# A nanobody against a YraN family protein

The binder covers a largely hydrophobic helical face of a YraN family protein from Persephonella sp., together with an adjoining loop and the C-terminal tail. All structures and binding effects here are computed estimates that no experiment has tested.

Target sequence: MKSSQIGRLAEDKAVDLLKKKGYRIVERNFRTKSGEIDIIAQDGNTVVFVEVRFRKNKSFGAPEETVNPRKIKKIVLTANRYISMKNLTGKDIRFDVIAVDTEGIRHIVGAFDLDFI

Starting nanobody: DVQLVESGGGLVQPGGSLRLSCAASGRTFSSYSMGWFRQAPGKEREFVVAINRRGRTSDAVSLEGRFTISRDNAKNTVYLQINSLRPEDTAVYYCASLYLVKFRGETLIVALDYWGQGTLVTVSS

Predicted structure:
Amino acid sequence: MKSSQIGRLAEDKAVDLLKKKGYRIVERNFRTKSGEIDIIAQDGNTVVFVEVRFRKNKSFGAPEETVNPRKIKKIVLTANRYISMKNLTGKDIRFDVIAVDTEGIRHIVGAFDLDFI
Amino acid sequence: DVQLVESGGGLVQPGGSLRLSCAASGRTFSSYSMGWFRQAPGKEREFVVAINRRGRTSDAVSLEGRFTISRDNAKNTVYLQINSLRPEDTAVYYCASLYLVKFRGETLIVALDYWGQGTLVTVSS
Repeated sequence: MKSSQIGRLAEDKAVDLLKKKGYRIVERNFRTKSGEIDIIAQDGNTVVFVEVRFRKNKSFGAPEETVNPRKIKKIVLTANRYISMKNLTGKDIRFDVIAVDTEGIRHIVGAFDLDFI
Repeated sequence: DVQLVESGGGLVQPGGSLRLSCAASGRTFSSYSMGWFRQAPGKEREFVVAINRRGRTSDAVSLEGRFTISRDNAKNTVYLQINSLRPEDTAVYYCASLYLVKFRGETLIVALDYWGQGTLVTVSS
């Protein structure tokens, strides 16, 4: 299976998981000059930005340990553009990771947080 | 979208002090943490100091506390007090709106891509 097909399959599994948990899928593959967000969903009143990761090797630690700071920066900047475009300033925002590997799928809710004080 | 205008730069002697200002426009000022960055000739822009929406500050460890940020939400203005100036502080200074991101016990600094022209600080004897 080609690597691009594996990525699309992982994303489709993530969408199915989110729908099963009652999330509403708002948009997929949102892109800006700053980066991209794989899935944008709603969990009730919370806007959720989802990064989907496929790993062939499960020997790495917890899924949040595999998301590097450069990728977090790109996700946050891209999410900020989406929030601006949709006039979502002030809404509840959350960042999730869905890790897909050969043994299954894991959903990490709130994998990283913005300053909400 | 936000517009940021930095001012207060100039030529100063080593050991001197300088106060920079950043005027922000738009409703985004109160919704963001604010920070100062600098870019020396031939180097990448680097983080100096940030202040969150409630006034809590975070600075780059290497700057040894010589840089103090404050904000005046009523005036939509951020200030940078620079003390004990050194030649290596020569740079163009920029303010920015930013997010402070908590990840694995660390705080990551993510500046929004709305950069002004900056204000030049030159430290020379």

Numbering runs sequentially along each chain, without an antibody scheme. Swapped positions always belong to the binder, and the starting design serves as the running best until a variant improves on it.

## CDR3 between helix and tail

The first variant swaps V to R at position 101 and L to F at position 112, both in CDR3. The valine rests against target F112, the leucine against target N80. Predicted affinity declines sharply from the running best. No reliable binding pose emerges, perhaps because of a charge in a nonpolar site, extra bulk against the helix, or both.

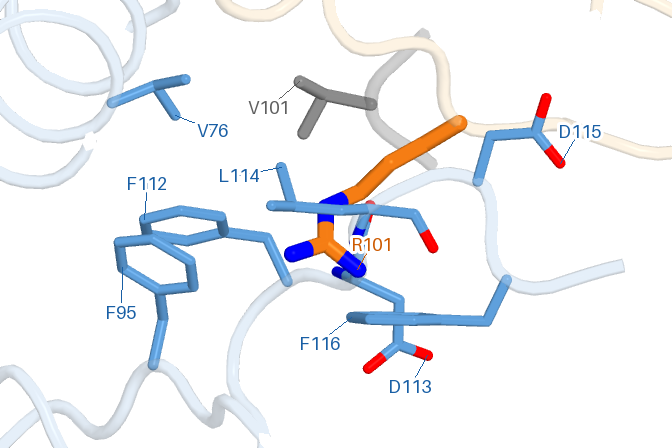
V to R at position 101, overlaid on the earlier pose near target F112 and L114, with the old side chain gray, the new one orange and target residues blue. The close-ups each come from a single predicted structure, whose polar contacts are dashed; the text counts only contacts that most of the models share.

Next come Y to L at position 99 and L to F at position 100. Binder Y99 lies against target V76, N80 and L114 and hydrogen-bonds to N80, while binder L100 touches target D115 and shares a backbone hydrogen bond with it. The computed outcome is flat for binding. Only the bond to N80 disappears from these contacts, suggesting that hydrophobic packing can suffice at position 99.

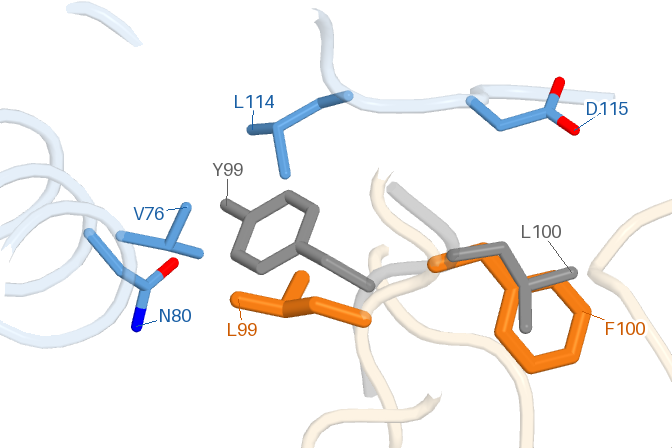
Y to L at position 99 and L to F at position 100, with target V76, N80, L114 and D115.

Another variant swaps Y to K at position 99, against the helix, and K to A at position 102, whose backbone bonds to that of target D113. With this pair, predicted binding comes out much weaker than for the running best. The model finds no convincing pose. Alanine could still make the backbone bond, so the charge beside target V76 is a plausible, unproven cause.

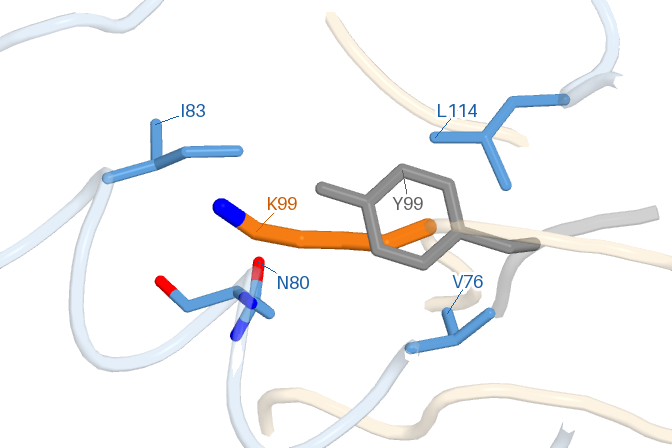
Y to K at position 99, overlaid on the earlier pose near target V76, N80 and L114.

L to A at position 100, beside target D115, accompanies F to M at position 103, where the ring meets target I72 and F112. Predicted affinity declines. Alanine keeps the backbone bond and reaches target F116 and I117, while methionine touches target P69 and I72 but leaves F112. Losing the aromatic contact may matter, although the swaps are not separated.

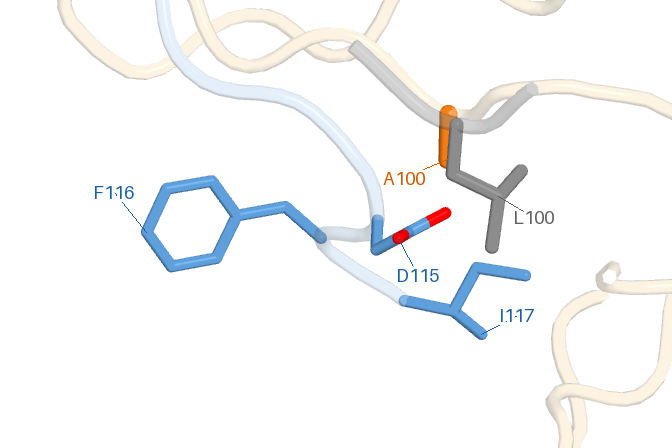
L to A at position 100, with target D115, F116 and I117.

## CDR2 and the flanks of CDR3

R to Y at position 56 changes a CDR2 residue that only grazes target I117. Computed binding is level with the running best. The tyrosine makes no lasting contact, as might be expected at the rim.

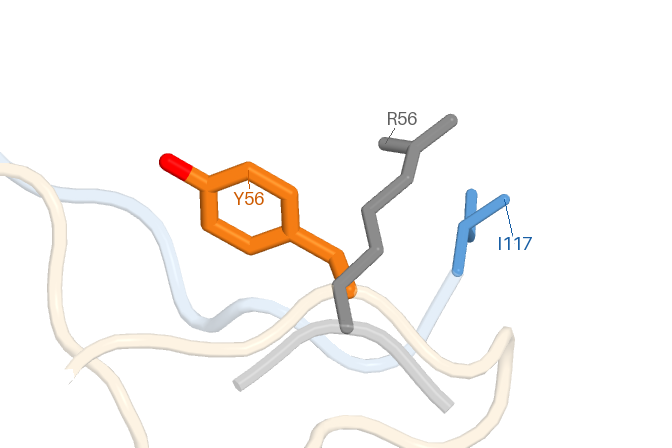
R to Y at position 56, with target I117.

L to K at position 100 replaces the side chain lying on target D115. Modelled binding comes out about equal to the running best. The backbone bond survives, the packing goes, and no salt bridge forms. The main chain seems to matter more than the side chain in this pose.

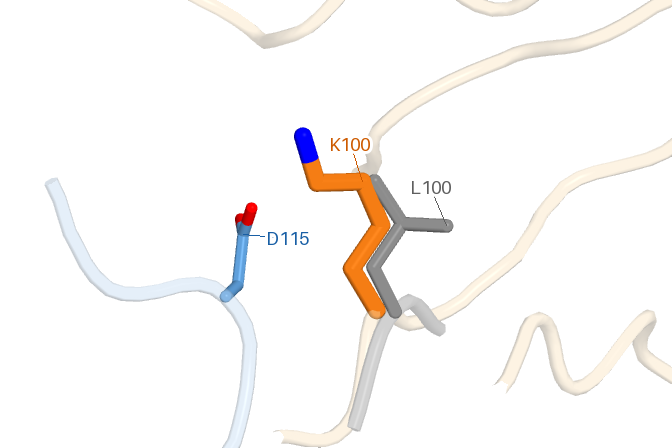
L to K at position 100, with target D115.

Y to F at position 32, a CDR1 residue that brushes target N80, is paired with L to R at position 108, which covers target P69 and I72. Predicted affinity drops steeply. The pose becomes uncertain. Arginine seems ill suited to that nonpolar patch, but the lost hydroxyl could also contribute.

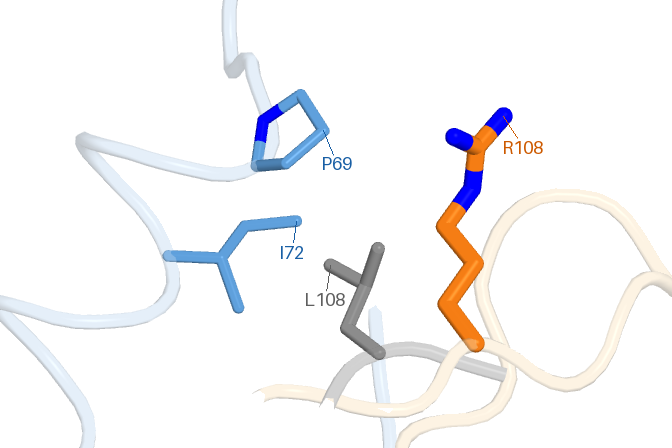
L to R at position 108, with target P69 and I72.

L to I at position 112 alters only the branching of the side chain against target N80. The computed outcome is strongly negative for binding. No dependable pose remains. Branching nearer the backbone may disturb the packing or shape of CDR3, which would also fit the earlier result with phenylalanine.

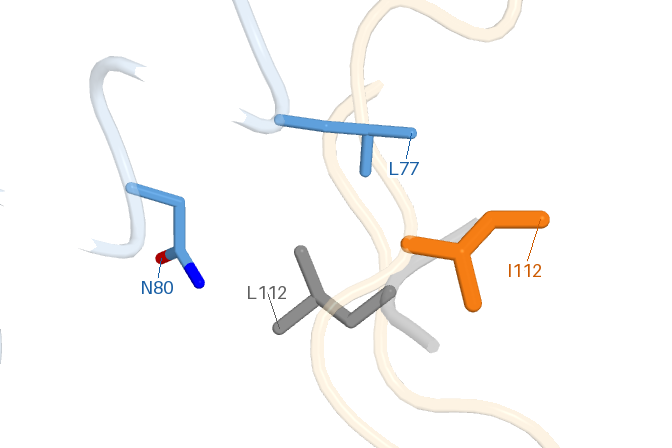
L to I at position 112, overlaid on the earlier pose near target L77 and N80.

R to K at position 56, on the fringe of target I117, comes with Y to E at position 99, over target V76, N80 and L114. Predicted binding comes out far weaker than for the running best. Lysine now rests on I117, and glutamate keeps V76 and L114 but loses N80. The likely cost is burying a carboxylate against hydrophobic side chains.

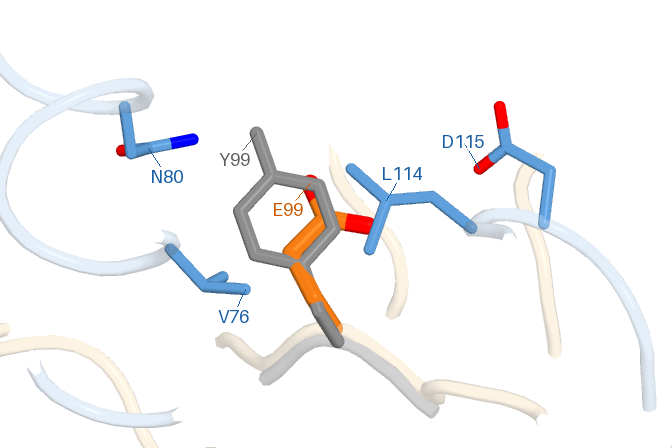
Y to E at position 99, with target V76, N80, L114 and D115.

The next swaps are R to Y at position 104, which touches target E65, and Y to L at position 114, which skims target N80. Predicted affinity shows no real departure from the running best. The new tyrosine lies on target T66 and the leucine makes no stable contact, so both sites appear tolerant.

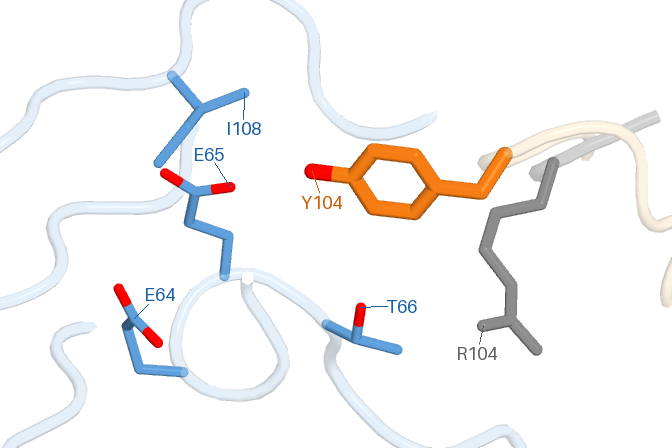
R to Y at position 104, with target E64, E65 and T66.

R to F at position 54 replaces a CDR2 residue that contacts target I117 and hydrogen-bonds to its backbone. It is combined with V to R at position 101, against target F112. The computed effect on binding is heavily negative. The pose is again unresolved. Arginine at position 101 is shared with the first variant, making it the likelier culprit, though it is never tested alone.

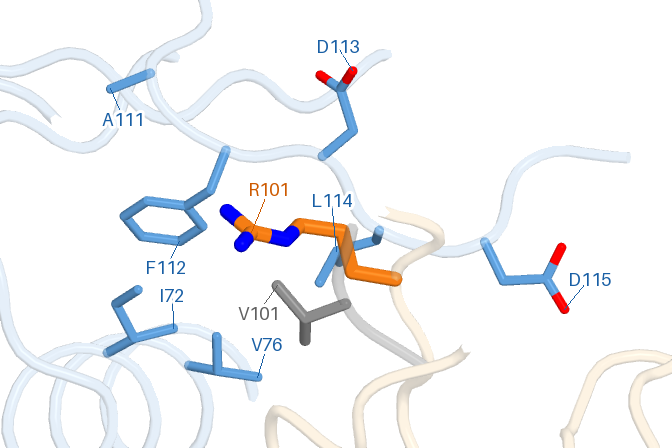
V to R at position 101, overlaid on the earlier pose near target V76, F112 and L114.

Y to R at position 99, on the helix, joins F to V at position 103, against target I72 and F112. Modelled binding comes out much weaker. No trustworthy pose is found. The smaller valine may leave a gap, and position 99 again carries a charge where only tyrosine and leucine have appeared tolerated.

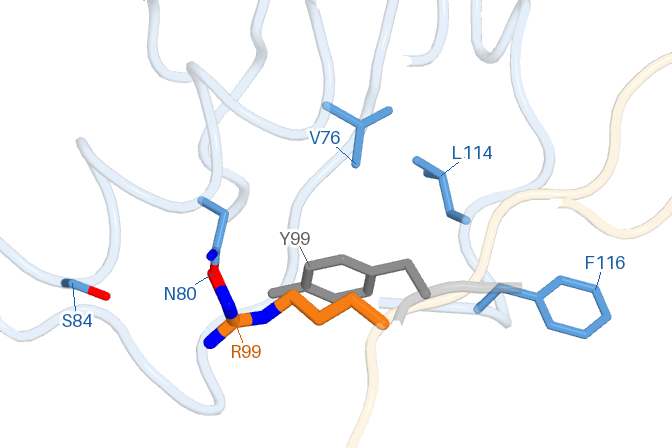
Y to R at position 99, with target V76, N80 and L114.

N to P at position 52 in CDR2 and Y to F at position 114 change residues that lightly touch target D115 and N80, respectively. Predicted affinity is essentially unchanged. Proline meets target I117 as binder R54 stops packing there, possibly an even trade, and phenylalanine holds no steady contact.

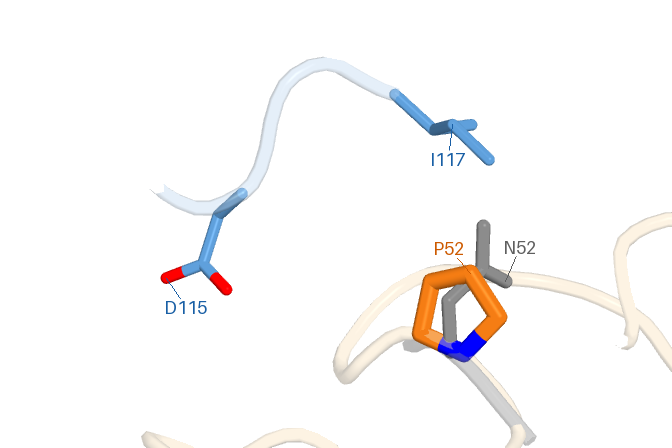
N to P at position 52, with target D115 and I117.

D to L at position 113 changes a CDR3 residue with no persistent target contact. Computed binding falls far below the running best. The model cannot settle on a pose. Contacts do not explain this, though the aspartate might support the loop's shape.

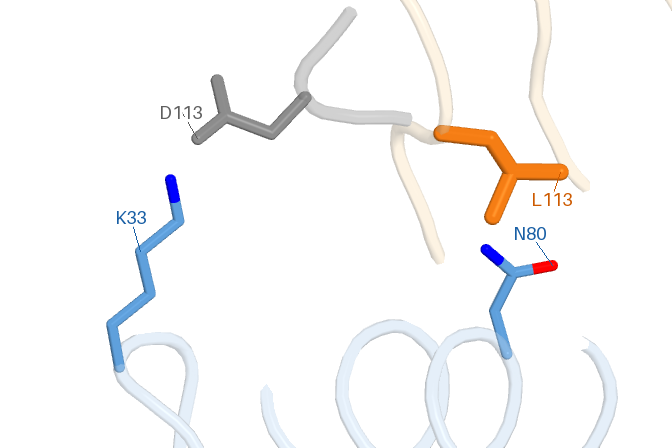
D to L at position 113, overlaid on the earlier pose near target K33 and N80.

## The CDR3 tip and the neighboring target loops

K to R at position 102, backbone-bonded to target D113, comes with L to G at position 108, over target P69 and I72. Predicted binding comes out weaker than for the running best. Arginine keeps the backbone bond and adds a salt bridge to target D113, while glycine loses both contacts. The salt bridge apparently cannot offset the lost packing or added flexibility.

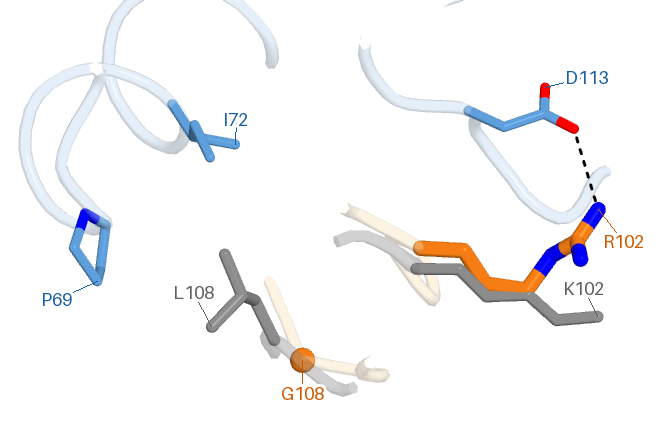
K to R at position 102 and L to G at position 108, with target P69, I72 and D113.

S to H at position 58, a CDR2 site without steady target contact, accompanies F to Y at position 103, against target I72 and F112. Predicted affinity improves, and this variant becomes the running best, carrying both swaps forward. Tyrosine keeps the ring's contacts, reaches target V67 and hydrogen-bonds to its backbone. That bond is a plausible explanation, but histidine may contribute despite making no stable contact.

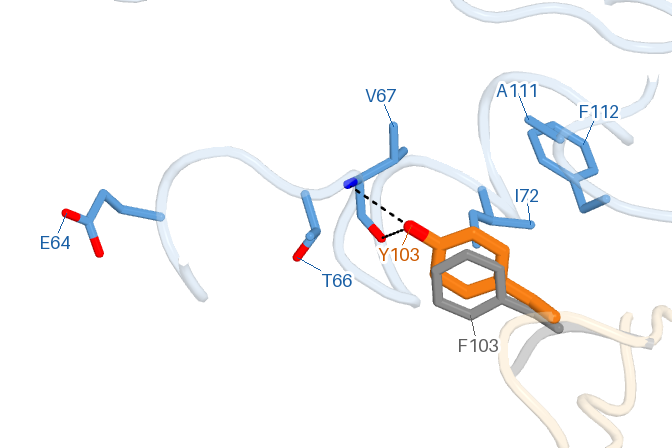
F to Y at position 103, with target V67, I72 and F112.

On this background, L to K at position 100 again replaces the residue backbone-bonded to target D115. The computed outcome is positive for binding, and the swap is kept. Lysine gives up that bond and lies against target F116. Binder A50 also packs against F116, while binder S33 and N52 hydrogen-bond to its backbone. Since the same swap was neutral earlier, the gain probably reflects a repositioned tail in the new context.

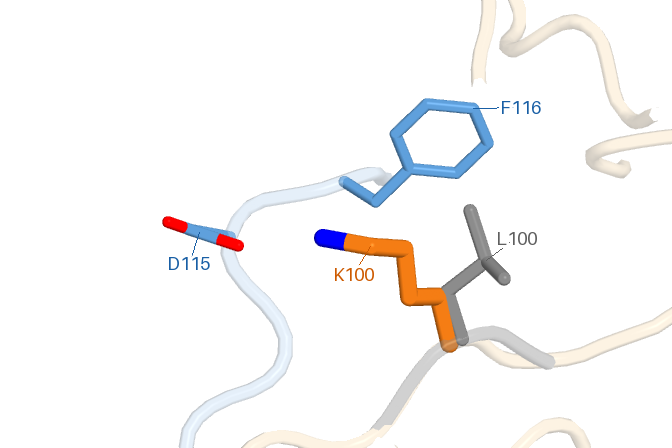
L to K at position 100, with target D115 and F116.

## The interface as a whole

The best design overall carries H58, K100 and Y103. It is predicted to bind better than the start, with moderate confidence in the modelled interface.

Final nanobody: DVQLVESGGGLVQPGGSLRLSCAASGRTFSSYSMGWFRQAPGKEREFVVAINRRGRTHDAVSLEGRFTISRDNAKNTVYLQINSLRPEDTAVYYCASLYKVKYRGETLIVALDYWGQGTLVTVSS

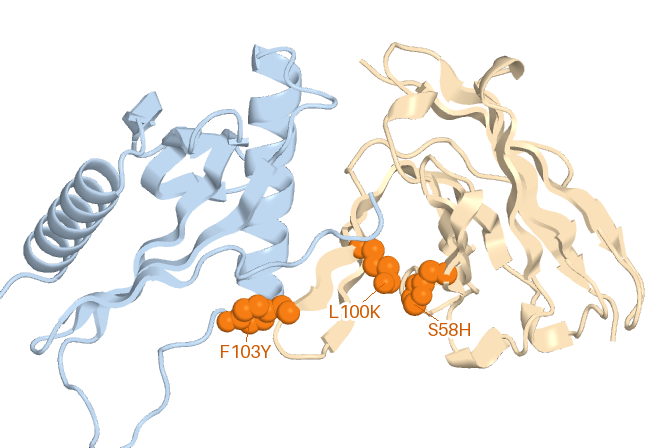
The final complex, with the target pale blue, the binder pale orange and side chains that differ from the start as orange spheres.

The predictions favor a hydrophobic CDR3 surface: binder Y99, L108 and V110 over the target helix, V101 against target F112, and leucine specifically at position 112 against target N80. Binder position 103 appears to suit an aromatic ring, with tyrosine also reaching the backbone of target V67. Along the tail, binder K102 pairs its backbone with target D113, and binder S33, A50, N52, H58 and K100 gather around target F116, with the benefit of K100 depending on context.

Binder positions 56, 104 and 114 look permissive. The predictions argue against charges at binder positions 99, 101 and 108 and smaller side chains at 103 and 108, although that evidence comes from paired swaps. Single swaps warn against isoleucine at binder position 112 and leucine in place of binder D113.